# Side-chain swaps in a minibinder against FliW

The target was FliW, a bacterial flagellar assembly factor. The site was a broad surface of loops, strands and helices, with hydrophobic patches set among charged and polar residues.

Target sequence: MIKEYETKLGSVKIETEKTIIFEYGIPGFEDLKQFVLLEPEDTYPIMWLASLEDKKVAFPVTFPQLIRNDYQFALPQDLTEYLELEKPEDAIILSILTIPEKEDEITINLAAPIIISQKNHKGVQYLIENEEYKIRHLLKEELERSNAILSVQKDGE

Starting binder, 88 residues: MRRERMRELIKELLASAIDERLEDGSLFITYSYDTSELRKLFEEELKDFREDPDNEIFQMMKSKENVELDLKDDEGVSEEFNKYFRKR

A model of the two together, with the target as the first chain:
């Protein structure tokens, strides 16, 4: 069934079965359960995790590996069972960006990625237990860091 | 054409994912992919976004509603989530 929703990015028509369900919400927005991942061409690879229940709420997101090339963490077993993750392609891993008025200060949340299951269309925001990852990493600094360490990080092959 | 190239590279990045089930049952996902070109292209896109003040989507990204709600340790993490998923 296709329904029309109002989002921060405007009206969208979405098959109801393909919406993303955050049964526990996102911290700060625990009452909002239904989301959609919107991919506007003008800002790709920056996407929007947009609420289908409150058109004022949407989170700009992107792939953390784009920014931090050695980004890695473990998902605990009860979370992988909840999301029914069996293969790498079952998970979509995204990080929220914060874009203040001055664009040189864009930050990325590496501490708490968004994990979306392609198996059951559930999503969570998961807090990683690693002090290296912070809620606010300057995007510019992470890009520079990744450029500098790329040659060191190739030894896994 | 830059975005089309980035789409191709992101497909390759995502296809590079491998997983490992650890002894404690955790799932560890890694991406073994050289992202150098993708980062360069993304930096160029970010520059273009900054130079276009009329880009409505980029301006929406500056909304204070989204900025002020970044997660901190223990703040903003749902008690219901912690109850079910962090304690074993």
């Amino acid at each position: 069934m296709i329904k029309e929703y109002e989002t921060k990015l405007g009206s969208v028509k979405i098959e109801t079965e393909k919406t993303i369900i955050f049964e526990y919400g996102i911290p700060g927005f625990e009452d909002l359960k239904q989301f959609v991942l919107l991919e506007p061409e003008d800002t790709y690879p920056i996407m929007w995790l947009a609420s289908l229940e409150d058109k004022k709420v949407a989170f700009p997101v992107t792939f953390p590996q784009l920014i931090r090339n050695d980004y890695q963490f473990a998902l605990p077993q009860d979370l992988t069972e909840y999301l029914e993750l069996e293969k790498p392609e079952d998970a979509i891993i995204l990080s929220i960006l914060t874009i203040p008025e001055k664009e040189d200060e864009i930050t990325i949340n590496l501490a708490a990625p968004i994990i979306i299951s392609q198996k059951n269309h559930k999503g969570v925001q998961y807090l990683i237990e690693n002090e290296e990852y912070k809620i606010r990493h300057l995007l510019k600094e992470e890009l520079e860091r990744s450029n500098a360490i790329l040659s060191v990080q190739k030894d896994g092959e | 054409m830059r975005r089309e190239r980035m789409r191709e590279l992101i497909k390759e990045l995502l296809a590079s994912a491998i997983d490992e089930r650890l002894e404690d049952g955790s799932l560890f996902i890694t991406y073994s992919y050289d992202t150098s070109e993708l980062r360069k292209l993304f930096e160029e896109e970010l520059k273009d976004f900054r130079e276009d003040p009329d880009n409505e989507i980029f301006q929406m990204m500056k909304s204070k509603e989204n900025v002020e709600l970044d997660l901190k340790d223990d703040e903003g993490v749902s008690e219901e989530f912690n109850k079910y998923f962090r304690k074993r």

All structures and changes in binding described here were computed, and none was measured.

1. The first round tried R39E in the binder's second helix, and predicted affinity stayed about the same. The arginine had touched target L143, S146 and N147, hydrogen-bonding to the last, whereas glutamate kept only L143. Other contacts shifted too, but neither that bond nor the positive charge seemed essential. The starting design remained the current lead.

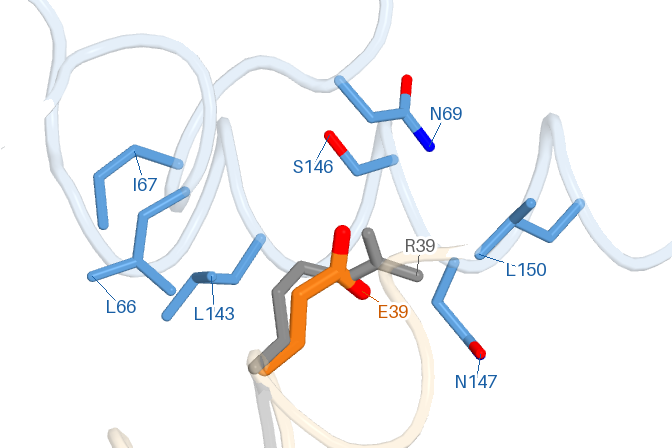
R39E near target L143, S146 and N147, with the old side chain in gray, the new one in orange and target residues in blue. Dashes in these pictures mark polar contacts in a single prediction; some don't hold up in repeat predictions, and the text doesn't count them.

2. M61I, in the third helix, was computed to be neutral and was set aside. Methionine had reached target T43, I46, W48, P60 and I99, while the shorter, branched isoleucine lay against I99, P100 and E101. The new contacts may have offset the loss of the hydrophobic cluster.

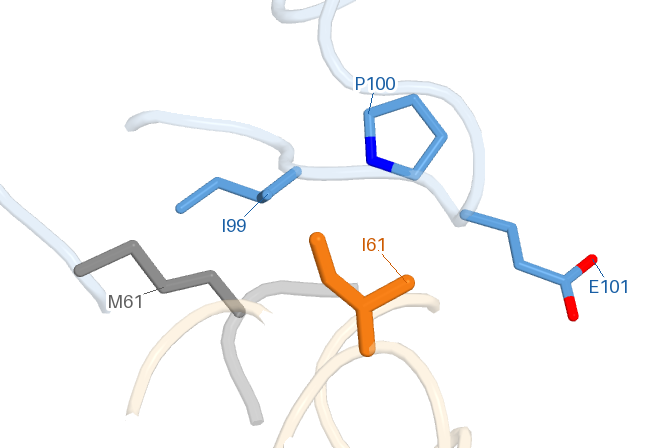
M61I beside target I99, P100 and E101, with the old binder overlaid on the new pose.

3. With L13I in the first helix, predicted affinity fell sharply, and the swap was dropped. Both side chains touched target Q65. Binder I29 left target P88 and gained a backbone hydrogen bond to F73, while binder Y31 gained a hydrogen bond to Q65. These changes did not explain so large a fall. Isoleucine branches next to the backbone and may have fitted this helical position poorly.

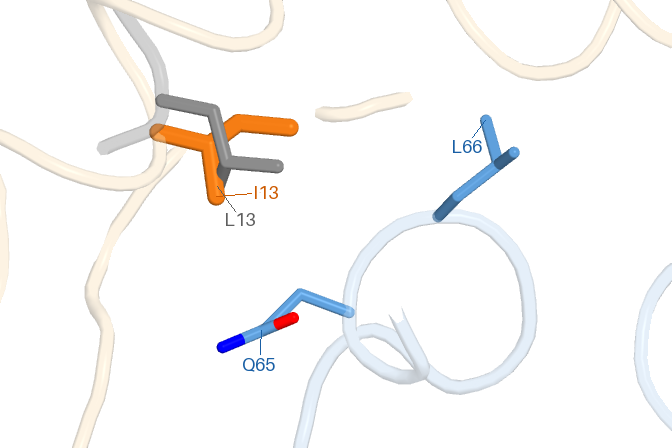
L13I with target Q65 and L66.

4. R3N, near the start of the first helix, left predicted affinity essentially level and was not kept. Arginine had hydrogen-bonded to the backbone of target E41 and D42. Asparagine bonded to both the backbone and side chain of E41 and touched Y44, so a smaller polar residue apparently served this acidic loop about as well.

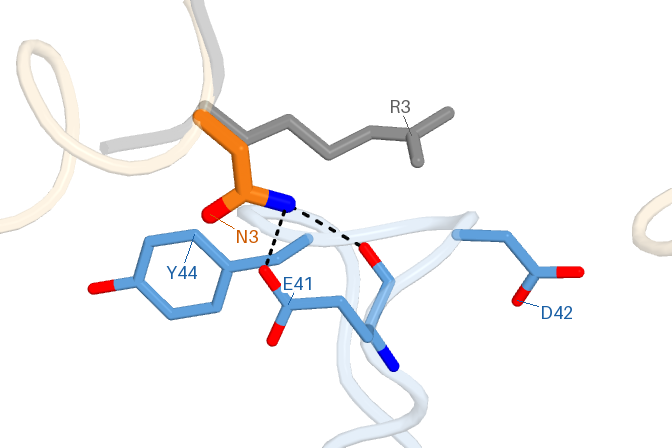
R3N with target E41, D42 and Y44.

5. F28V, in the second strand, was predicted to improve binding and gave a new current lead. Phenylalanine had lain across target Q72, F73 and A74. Valine kept Q72 and A74, and nearby binder T30 gained a hydrogen bond to Q72. Valine generally favors strands, and its smaller size may have let this one settle more comfortably against the target loop.

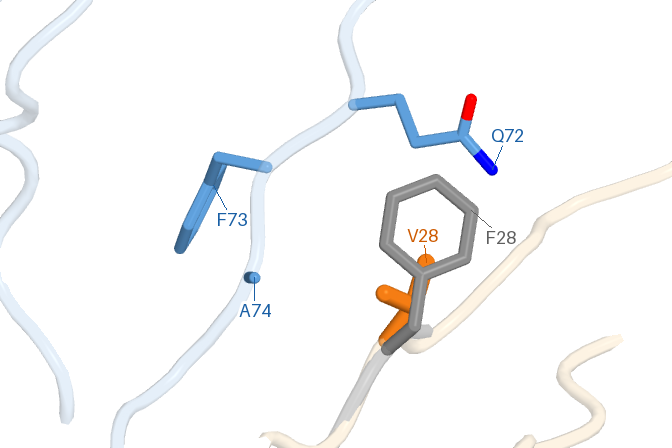
F28V with target Q72, F73 and A74.

6. N66W, in the long loop after the third helix, made little difference to predicted affinity and was left out. Asparagine had only grazed target F29 and F59, whereas tryptophan rested against P60 and T98. Binder S63 lost its hydrogen bond to target K8, perhaps cancelling any benefit from the large ring.

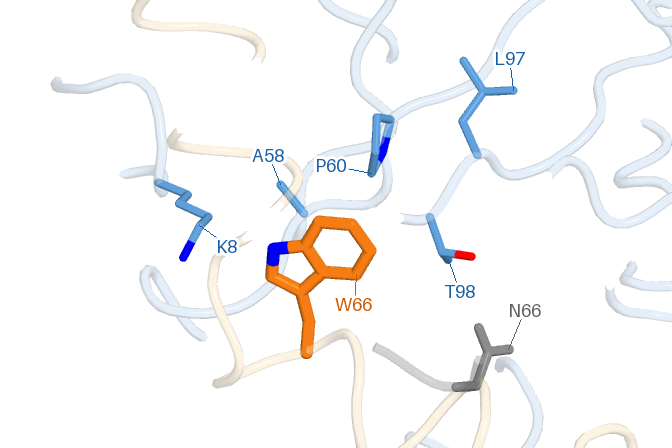
N66W near target K8, P60 and T98, with the old binder overlaid on the new pose.

7. In the same loop, E68L was computed to be neutral, so the current lead stood. A salt bridge to target R136 gave way to hydrophobic contact with F29 and F59. The two arrangements appeared to be of similar worth.

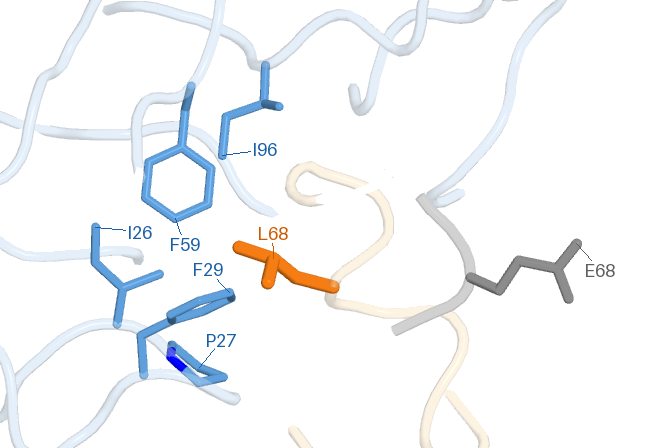
E68L near target F29 and F59, with the old binder superimposed on the new pose.

8. F42G, in the second helix, was predicted to impair binding severely and was discarded. The ring had nestled among target P45, I46, L66 and I67, and glycine made no lasting contact. The swap probably left this hydrophobic patch uncovered, and glycine's flexibility may also have weakened the helix.

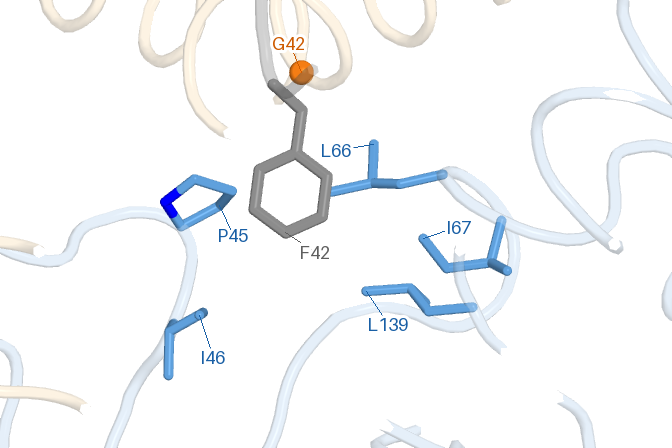
F42G with target P45, I46, L66 and I67.

9. Lengthening an acidic side chain in the long loop with D74E left predicted affinity much as it was. Neither residue held a stable contact with the target, which likely explained the indifference. The aspartate stayed.

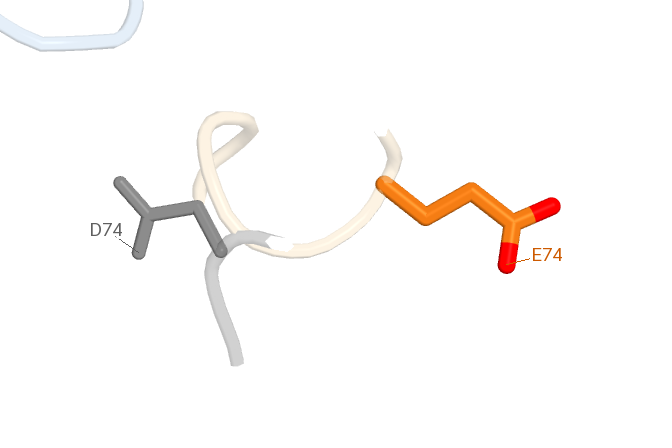
D74E, with the old binder overlaid on the new pose and no target residue near enough to draw.

10. When F49M was introduced late in the second helix, predicted affinity rose. In the current lead, phenylalanine had touched only target T43, while methionine reached I46 as well. Around it, binder L46 met target I106, binder I57 met target L9, and binder N55 hydrogen-bonded to the backbone of target D42, although contacts with target W48 and K8 were lost. A flexible side chain may have allowed a closer fit across this region. The swap joined F28V in the current lead.

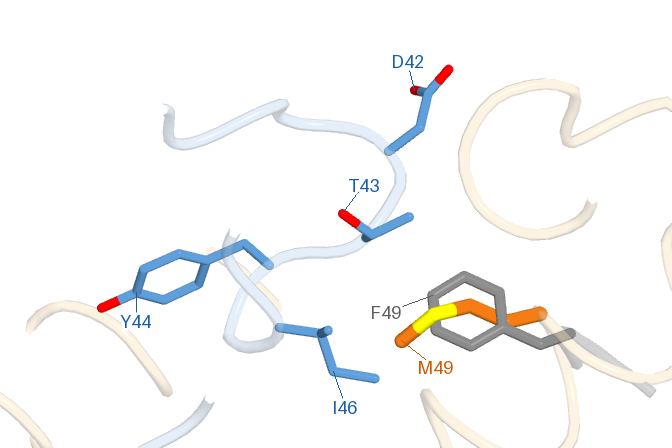
F49M with target D42, T43, Y44 and I46.

11. S26I, in the second strand, was computed to be unfavorable and was rejected. Serine had lightly brushed the target from A74 to Q77, while isoleucine leaned on A74. Binder R21 moved its hydrogen bond from target T80 to the backbone of L85, and binder R50 lost its salt bridge to target D104. A bulky hydrophobic group may have suited this partly polar spot less well.

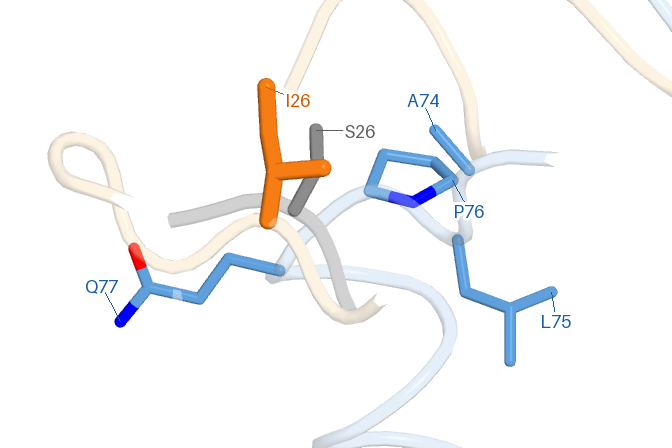
S26I with target A74, L75, P76 and Q77.

12. Next door, L27V produced no clear change in predicted affinity and was not adopted. Valine preserved the backbone hydrogen bond to target L75 and the contact with T80, but no longer reached L85. The links from binder R21 to target T80 and binder R50 to target D104 disappeared here too, suggesting that their loss alone had not caused the previous round's result.

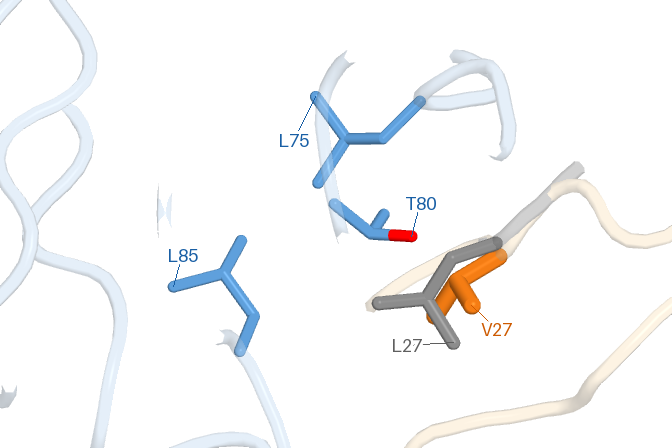
L27V with target L75, T80 and L85.

13. With N55Y, in the loop between the second and third helices, predicted affinity was lower, so asparagine stayed. Its hydrogen bond to the backbone of target D42 was replaced by a glancing contact between tyrosine and target E101. The pose shifted, separating binder L46, M49 and R50 from target I106, I46 and D104, respectively. The short amide had probably helped to seat this part of the binder.

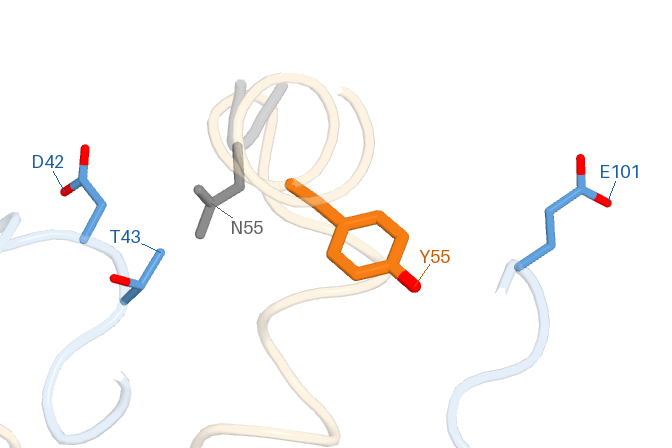
N55Y with target D42, T43 and E101.

14. Y84L, in the fourth helix, was predicted to leave binding about the same and was not retained. Both residues lay against target Y24, so an aromatic ring seemed unnecessary. Binder M49 also lost touch with target I46, a reason not to credit that contact alone for the effect of F49M.

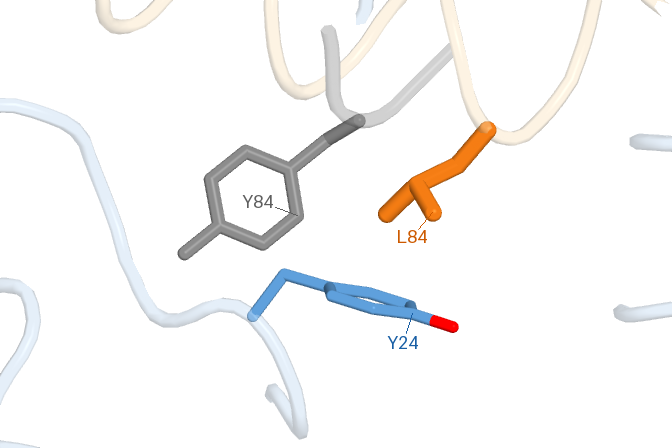
Y84L beside target Y24, with the old binder superimposed on the new pose.

15. After R50Y in the second helix, predicted affinity held steady, and the current lead was unchanged. Arginine had touched target E103 and paired with D104. Tyrosine spread over target I99, E101, K102, E103 and I106 and hydrogen-bonded to the backbone of P100. The wider footprint may merely have compensated for the salt bridge.

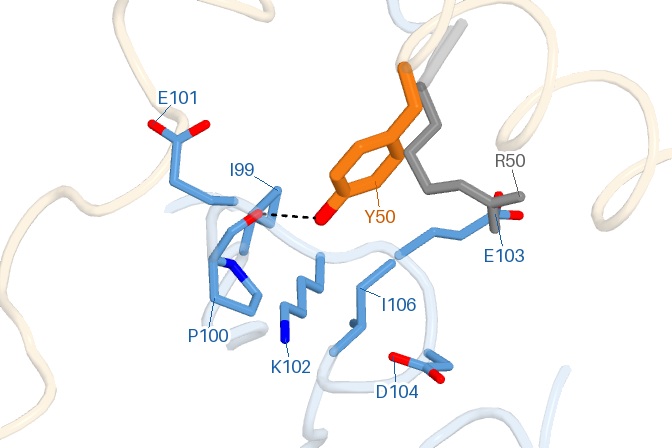
R50Y with target I99 through D104 and I106.

16. The charge reversal E80K, in the fourth helix, was computed to be neutral and was not carried forward. Glutamate had sat near the like-charged target E30, and lysine formed a salt bridge with it. Water may have screened these charges enough to make the pairing worth little.

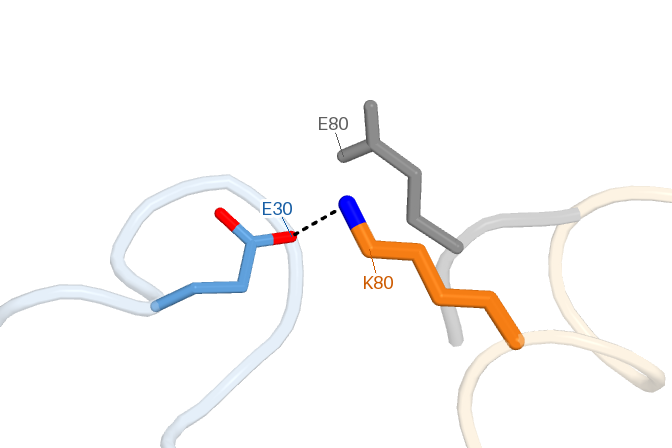
E80K with target E30.

The best design overall was the one from round 10, carrying F28V and F49M. Its predicted affinity was far higher than that of the start, and its interface was modelled with confidence.

Final binder: MRRERMRELIKELLASAIDERLEDGSLVITYSYDTSELRKLFEEELKDMREDPDNEIFQMMKSKENVELDLKDDEGVSEEFNKYFRKR

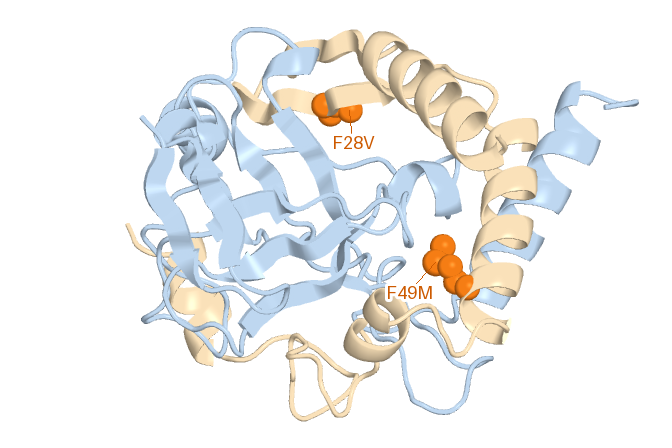
The final complex, with the target in pale blue, the binder in pale orange and the side chains changed by F28V and F49M as orange spheres.

For this target, the predictions favored a large hydrophobic side chain at binder position 42, covering target P45, I46, L66 and I67, and leucine over isoleucine at position 13, beside target Q65. They preferred compact valine at binder position 28, against target Q72 and A74, and flexible methionine at position 49, near target T43 and I46, to phenylalanine at either place. Small polar residues were favored at binder positions 26 and 55, the latter bonding to the backbone of target D42.

The predictions argued against removing the side chain at binder position 42, branching next to the backbone at 13, or adding bulk at 26 or 55. Extra contact area or a new salt bridge did not by itself raise predicted affinity.